The target is an aralkylamine N-acetyltransferase from Panagrolaimidae, possibly a single domain of it: MADGEPFGEGLVIRKATDDDFQDILDFICEDFMINEPLTDALNGKRHEMEQLFIDLVKQGLSEPHLTYLVRSTNSNKVAALRLTGVLDRPHEPEELPHYESYTADVIAKLLSTLEHKTWDILPPNVSRLATWIIISVGKDFTRRGIAQKLVEYKLDEIKRAGCSGIVTEATASNSQKLFSKLGYTVLYEILHSDWKDKNDQVIFKCNDSTDRAQLNYISL

The starting binder is a nanobody, numbered sequentially along its chain: QVQLVESGGGLVQAGGSLRLSCVVSGSDISRYDPGWYRQAPGKQRELVAAILVSGSAIYVDSVKGRFTISKDNAKKTVYLQMNSLKPEDTADYFCNLSRGRFGTKSVWGQGTQVTVSS

Modelled complex:
């Protein structure tokens, strides 16, 4: 199962298919989630987050199939993921999500609030965008430039799918720095200090330096 | 208003089969990812199977090879064929239609009980 194109030393990349669903979900729940600052701030567990991640993986495996998976040739482990979706300008206002688990619910609401700003800010002729749902490099494969290679990989395919740009919600200071370096524009951001529950308490007090979530955009 | 009504649950011996149906009213199902979920007593609801808009099916490992999800767009019905049932499959089974990045158009049925006895 090491088929795909070479993607750096000991790595191969290929387009994800529905057969990869379980591997992708496991990677997200067992690797990405552990290091993601919002989930970490709430001490989120797999059983609390799993339904949210199922919904995101389903989106990323849907047409036009722009999700890529990187595997180690040595171990066949998932080394990195570019979970990619497509957003179309809505014809009617979209409602915020609801999840039974508190942890998933508050994270999904933050991300959806950012996402909804896309269409308020971008001009009306922007009607279809790709979105980086999850860009993640496995903990054993970091510091090799993989994340940058992933977000730059086969962008012509994204254009051919009808996408005029890319938008993403950067929830970690490291991803915020990456997208800034790559020339993305911050369309909107939410400071964690402004994001409070019904009791006026700040919801996300991250254990790292992350203090905001950003809506990042680049034209293609 | 979209409504989902599940049927086909019941008591079955281990090794047996059941077919669940989910009839959808108030919407076309062709634009959704229909799915089946289950919840055992004292546990969280978990995915069993779903159909992507592309028509491809996904399954959790514990049911792969034993369960088959399918749909009939004309009849607005989603099915779950459950074969080689085990006592561990005992749960309430829920039909779901979802769409959007965060399942924001997600609709749930009331559930149907499946009990697998040894």
């Amino acid at each position: 199962m090491a088929d795909g194109e070479p993607f750096g030393e000991g790595l191969v990349i290929r387009k994800a298919t529905d057969d990869d669903f379980q591997d992708i979900l496991d990677f997200i729940c067992e690797d990405f989630m552990i290091n993601e600052p919002l989930t970490d701030a709430l001490n989120g567990k797999r059983h609390e987050m799993e339904q949210l991640f199922i919904d995101l993986v389903k989106q990323g495996l849907s047409e036009p199939h722009l999700t890529y998976l990187v595997r180690s040739t040595n171990s066949n482990k998932v080394a990195a993921l570019r979970l990619t979706g497509v957003l179309d300008r809505p014809h009617e206002p979209e409602e915020l999500p609801h999840y039974e688990s508190y942890t998933a619910d508050v994270i999904a609401k933050l991300l959806s609030t950012l996402e909804h700003k896309t269409w308020d800010i971008l001009p009306p002729n922007v009607s279809r965008l790709a979105t980086w749902i999850i860009i993640s490099v496995g903990k054993d494969f970091t510091r090799r430039g993989i994340a940058q290679k992933l977000v730059e990989y086969k962008l012509d395919e994204i254009k051919r799918a009808g996408c005029s740009g890319i938008v993403t919600e950067a929830t970690a200071s490291n991803s915020q720095k990456l997208f800034s370096k790559l020339g993305y524009t911050v369309l909107y951001e939410i400071l964690h200090s402004d994001w409070k529950d019904k009791n006026d308490q700040v919801i996300f007090k991250c254990n790292d330096s992350t203090d905001r979530a950003q809506l990042n955009y680049i034209s293609l | 208003q979209v409504q989902l009504v599940e049927s086909g649950g019941g008591l079955v011996q281990a090794g047996g089969s059941l077919r669940l149906s989910c009839v959808v009213s108030g919407s076309d199902i062709s634009r959704y990812d229909p799915g089946w979920y289950r919840q055992a007593p004292g546990k969280q609801r978990e995915l069993v199977a779903a159909i992507l808009v592309s028509g491809s099916a996904i399954y959790v490992d514990s049911v792969k090879g034993r369960f088959t999800i399918s749909k009939d767009n004309a009849k607005k019905t989603v099915y779950l064929q459950m074969n080689s049932l085990k006592p561990e499959d005992t749960a309430d089974y829920f039909c779901n239609l979802s769409r959007g990045r965060f399942g924001t158009k997600s609709v749930w049925g009331q559930g149907t009980q499946v009990t697998v006895s040894s």

The site is mostly helical. The binder's framework and CDR2 meet target residues including D18, F21, Q51 and K58. In CDR3, R101 forms salt bridges with target E115 and E169, while F102 sits among target L52, L56, P97, Y99, A108, L111 and S112.

Every structure and binding outcome here is a computer prediction, not a measurement. All changes are to the binder, and each mutant is compared with the working design, the best so far.

## Mutant 1

A quick check on R101→E + F102→L: gain, loss, or wash?

Prediction: a large loss. No reliable pose emerges, so we must reason from the old contacts. Glutamate would face the target's acidic E115 and E169, and leucine would bring less surface to the hydrophobic pocket around F102. Either could be responsible.

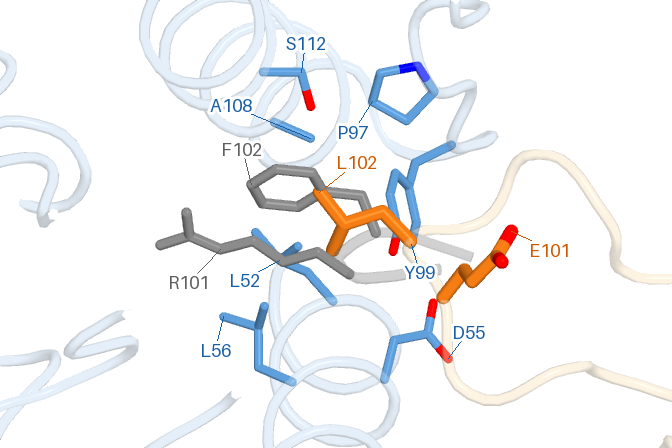
R101→E + F102→L near target residues including L56, P97 and Y99, with old side chains gray, new ones orange and the target blue. Only one of the repeated predictions is pictured each time, with dashes for its possible hydrogen bonds; the text follows the consensus of the predictions, so the two can differ.

## Mutant 2

A basic question: what does I58→L do to affinity?

Prediction: it leaves it about the same. This CDR2 residue keeps touching target D18 and F21 but lets go of K58, while binder K105 gains a salt bridge to target E95. Either hydrophobic isomer seems to serve, and we keep the starting design.

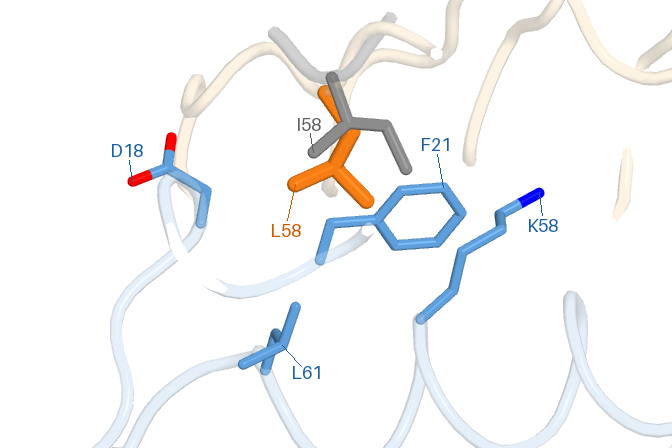
I58→L beside target D18, F21, K58 and L61.

## Mutant 3

Does binding survive R99→K?

Prediction: yes, essentially intact. Neither side chain at this CDR3 position makes lasting contact with the target, and the charge is conserved. The working design stays.

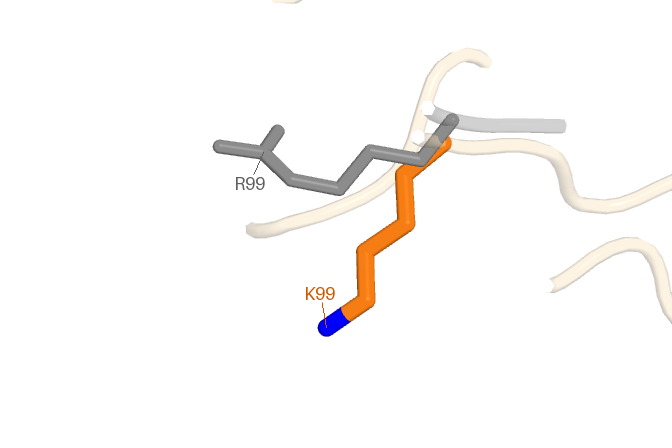
R99→K, with no target residue near enough to draw.

## Mutant 4

Is S54→E a gain, a loss, or a wash?

Prediction: a large gain. The CDR2 serine only grazes target D18, E63 and H65, whereas glutamate settles against S62 and E63. With acidic neighbors, reach and fit are likelier explanations than charge attraction. This becomes the working design.

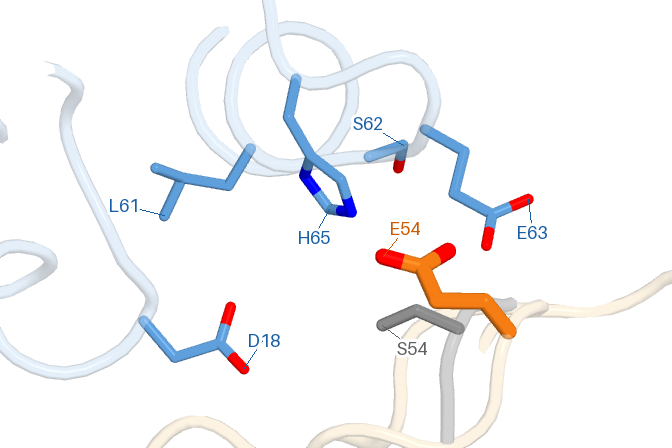
S54→E among target D18, S62, E63 and H65.

## Mutant 5

What does L52→I + S98→E do to affinity?

Prediction: it reduces it. In CDR2, isoleucine keeps the contacts with target K58 and L61, though binder E54 loses target S62. In CDR3, E98 turns a hydrogen bond to target K58 into a salt bridge, but also lies near target D55. That repulsion may outweigh the bridge, though we cannot separate the changes.

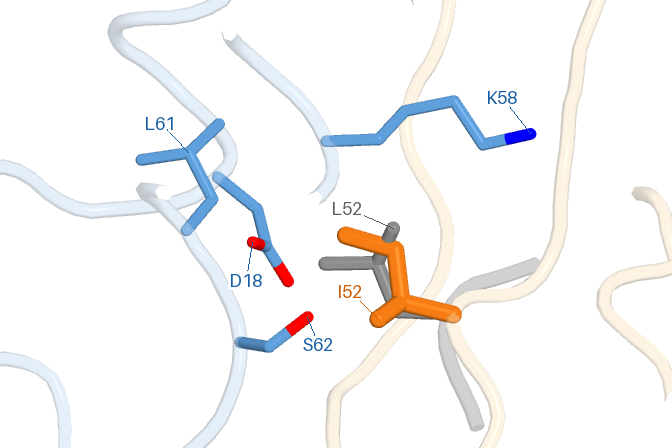
L52→I beside target K58, L61 and S62.

## Mutant 6

Does binding hold up under L52→Y + E54→K?

Prediction: no, it weakens greatly. Tyrosine keeps target K58 and L61, adds S62 and hydrogen-bonds to D18. Lysine touches target E63 but loses S62, with no salt bridge. Binder F102 also stops packing against target Y99, and T104 shifts from target P97 to E95. Local additions may be costing fit elsewhere.

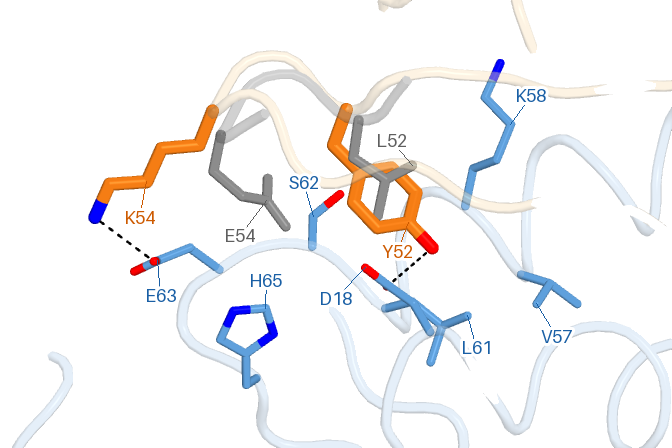
L52→Y + E54→K near target D18, K58, L61, S62 and E63.

## Mutant 7

Gain, loss, or wash for L52→T + S98→D?

Prediction: a large loss. The model finds no convincing pose. Threonine offers less hydrophobic surface to target K58 and L61, and aspartate may meet repulsion from target D55, but both explanations are inferences.

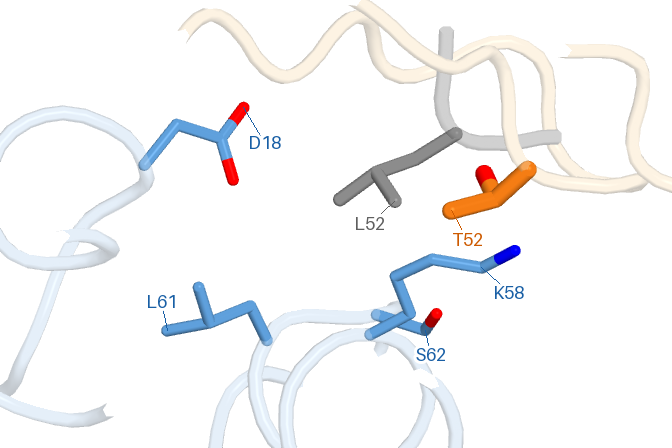
L52→T with target D18, K58, L61 and S62.

## Mutant 8

How does affinity respond to E54→S + R101→S + T104→S?

Prediction: it falls sharply. S101 hydrogen-bonds to target Q59 and E115 but gives up arginine's salt bridges and its contact with target L87. S54 loses target S62, while S104 still touches target P97. Since this also undoes mutant 4, we cannot blame position 101 alone.

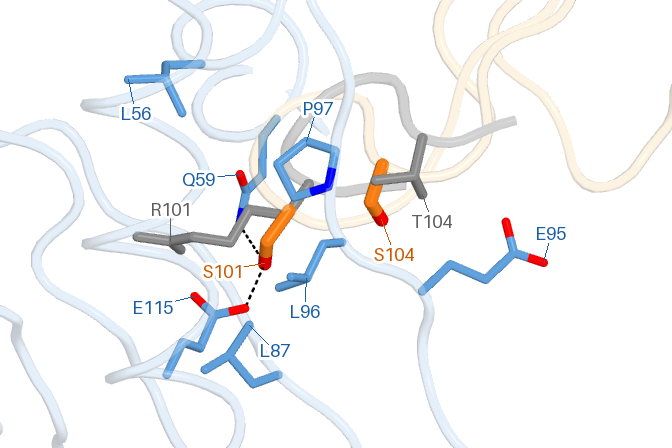
R101→S + T104→S near target Q59, L87, P97 and E115.

## Mutant 9

Does binding come through E54→N + S56→N intact?

Prediction: no, it weakens. N54 keeps target E63 and hydrogen-bonds to H65, but loses S62. N56 preserves serine's hydrogen bond to target D18 and also rests against it. The shorter reach at 54 is a plausible cause, though it is not tested alone.

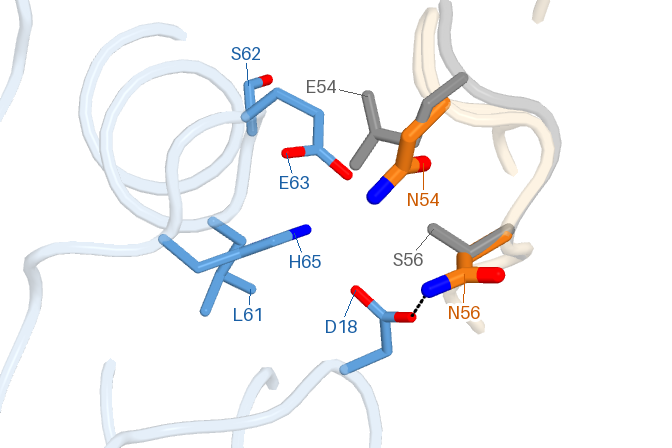
E54→N + S56→N near target D18, S62, E63 and H65.

## Mutant 10

Where does L52→E + R101→D + F102→R land: gain, loss, or wash?

Prediction: a large loss. There is no dependable pose to inspect. Charges replace hydrophobic side chains at 52 and 102, and an acid replaces the arginine that paired with target E115 and E169. Any of these mismatches might suffice.

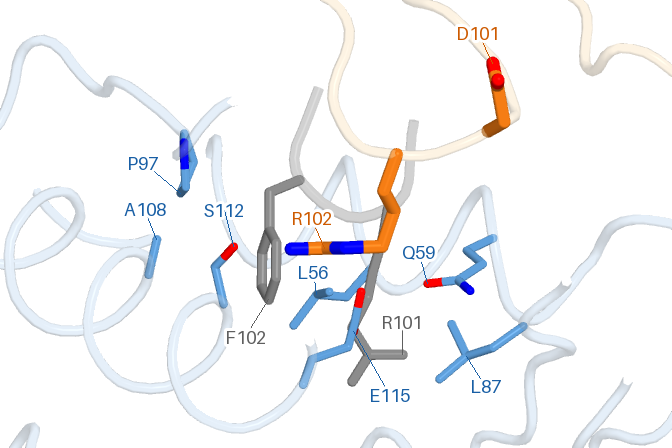
R101→D + F102→R laid onto the earlier design's pose, near target L56, Q59, P97 and E115.

## Mutant 11

What happens to affinity with L52→T + F102→Q?

Prediction: it drops steeply. T52 leaves target K58 and L61 and only brushes S62. Q102 is out of the pocket, just skimming target E94 and E115, and binder R101 no longer packs against E115. These polar replacements together seem unable to hold the original pose.

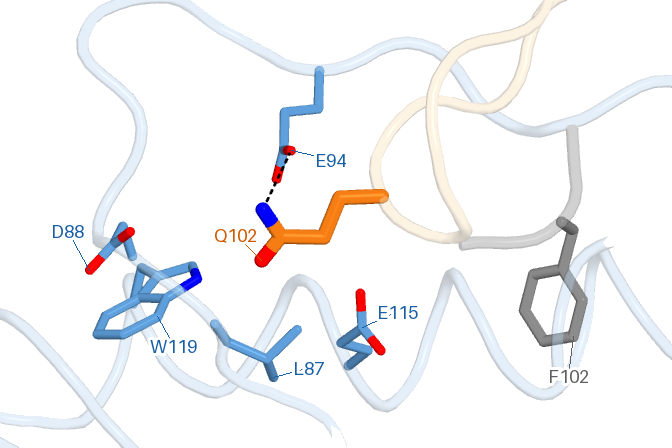
F102→Q, with the old binder laid onto the new pose, near target L87, E94 and E115.

## Mutant 12

Does binding survive I58→L + K105→Y?

Prediction: yes, and it improves. L58 keeps target D18 and F21 and trades K58 for L61. In CDR3, Y105 replaces a salt bridge to target E95 with packing, and binder T104 joins it there. I58→L was neutral earlier, which hints at tyrosine, but that test lacked E54. Both changes enter the working design.

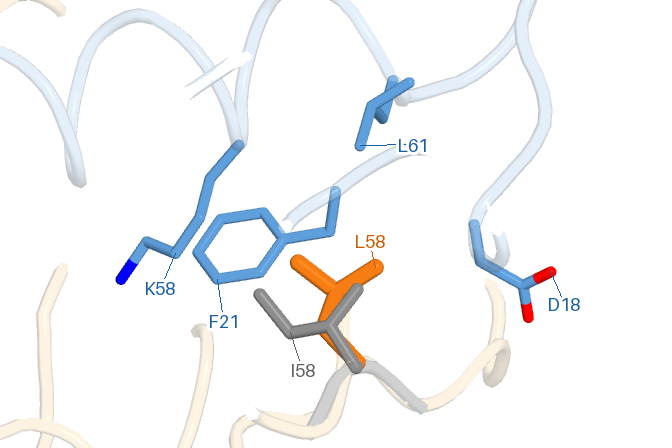
I58→L beside target D18, F21, K58 and L61.

## Mutant 13

A quick check on F102→H: gain, loss, or wash?

Prediction: a loss. Histidine retains target P97 and the backbone hydrogen bond to Y99, but loses L52, L56, L111 and S112. Other contacts reshuffle, including a new salt bridge from binder R101 to target E94. This single change suggests the pocket prefers a larger, nonpolar ring.

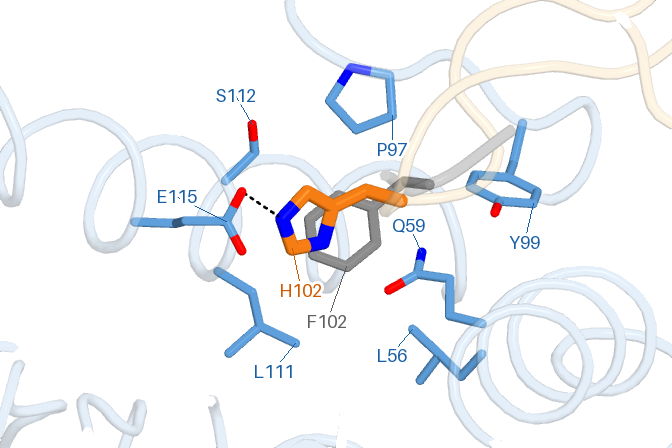
F102→H among target L56, P97, Y99, L111 and S112.

## Mutant 14

What does L52→W do to affinity?

Prediction: it reduces it greatly. Leucine touches target K58, L61 and S62, while tryptophan keeps only K58. Binder D33 loses target K58, and binder E54 loses both target S62 and its hydrogen bond to the E63 backbone. The bulky ring probably pushes its neighbors out of place.

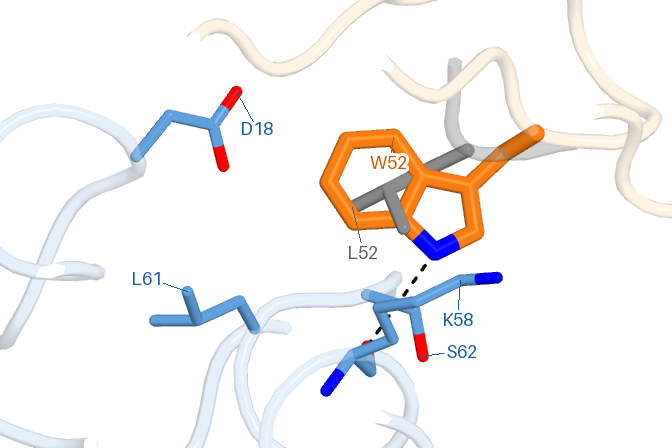
L52→W beside target K58, L61 and S62.

## Mutant 15

Does binding withstand P34→A + G103→A + Y105→I?

Prediction: yes, and it improves. Position 34, in CDR1, has no stable target contact before or after, and A103 only grazes target D55. I105 and T104 both leave target E95, while binder S98 regains its hydrogen bond to target K58. These contacts do little to explain the gain; loop shape may matter. All three changes are carried forward.

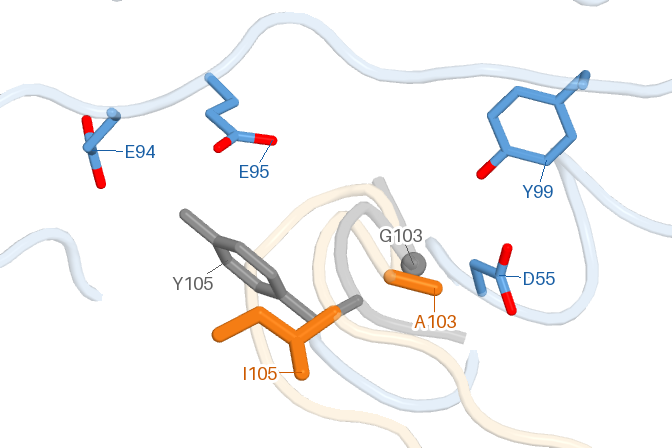
G103→A + Y105→I near target D55, E94, E95 and Y99.

## Mutant 16

Is E54→A + A57→Y a gain, a loss, or a wash?

Prediction: a large loss. A54 still touches target E63 but loses the hydrogen bond to its backbone and the contact with S62. Y57, through its backbone, and S56 gain hydrogen bonds to target D18, yet binder L52 and L58 both lose target L61. CDR2 appears to sit less well, through either change or both.

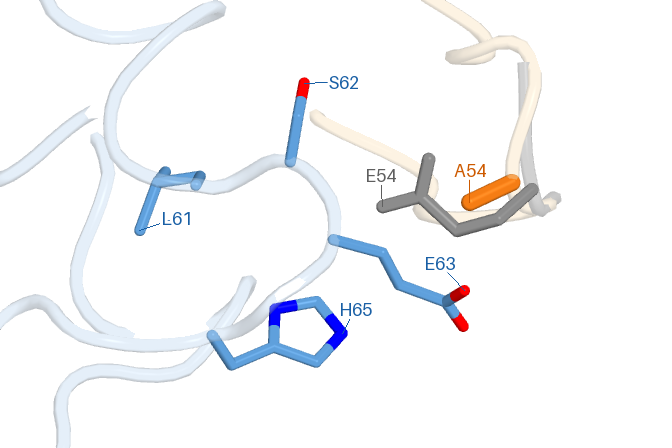
E54→A near target L61, S62, E63 and H65.

## What the target wants

The best design is mutant 15, carrying P34→A + S54→E + I58→L + G103→A + K105→I: QVQLVESGGGLVQAGGSLRLSCVVSGSDISRYDAGWYRQAPGKQRELVAAILVEGSALYVDSVKGRFTISKDNAKKTVYLQMNSLKPEDTADYFCNLSRGRFATISVWGQGTQVTVSS

Its modelled interface is confident, and its predicted binding is far better than the start's.

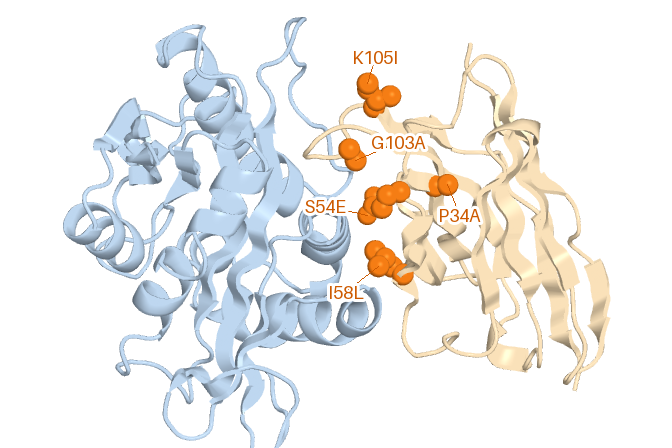
The final complex, with the target pale blue, the binder pale orange and side chains that differ from the start as orange spheres.

In CDR3, the predictions favor phenylalanine at 102 for the hydrophobic pocket and arginine at 101 for target E115 and E169, although R101 is never changed alone. A small, neutral S98 suits the spot beside target K58 and D55. Position 99 accepts either arginine or lysine, and 105 needs no target contact.

In CDR2, they favor leucine at 52 against target K58 and L61, glutamate at 54 reaching S62 and E63, and leucine or isoleucine at 58 against F21. Framework residues Y37, Q44, R45, L47, D61 and K64 complete the interface but go untested.

The predictions argue against a bulky ring at 52 and a polar residue at 102. Less directly, since these come in combinations, they disfavor polar residues at 52, acids at 98 or 101, and giving up E54. On this target, a new hydrogen bond or salt bridge is not expected to make up for disturbed packing.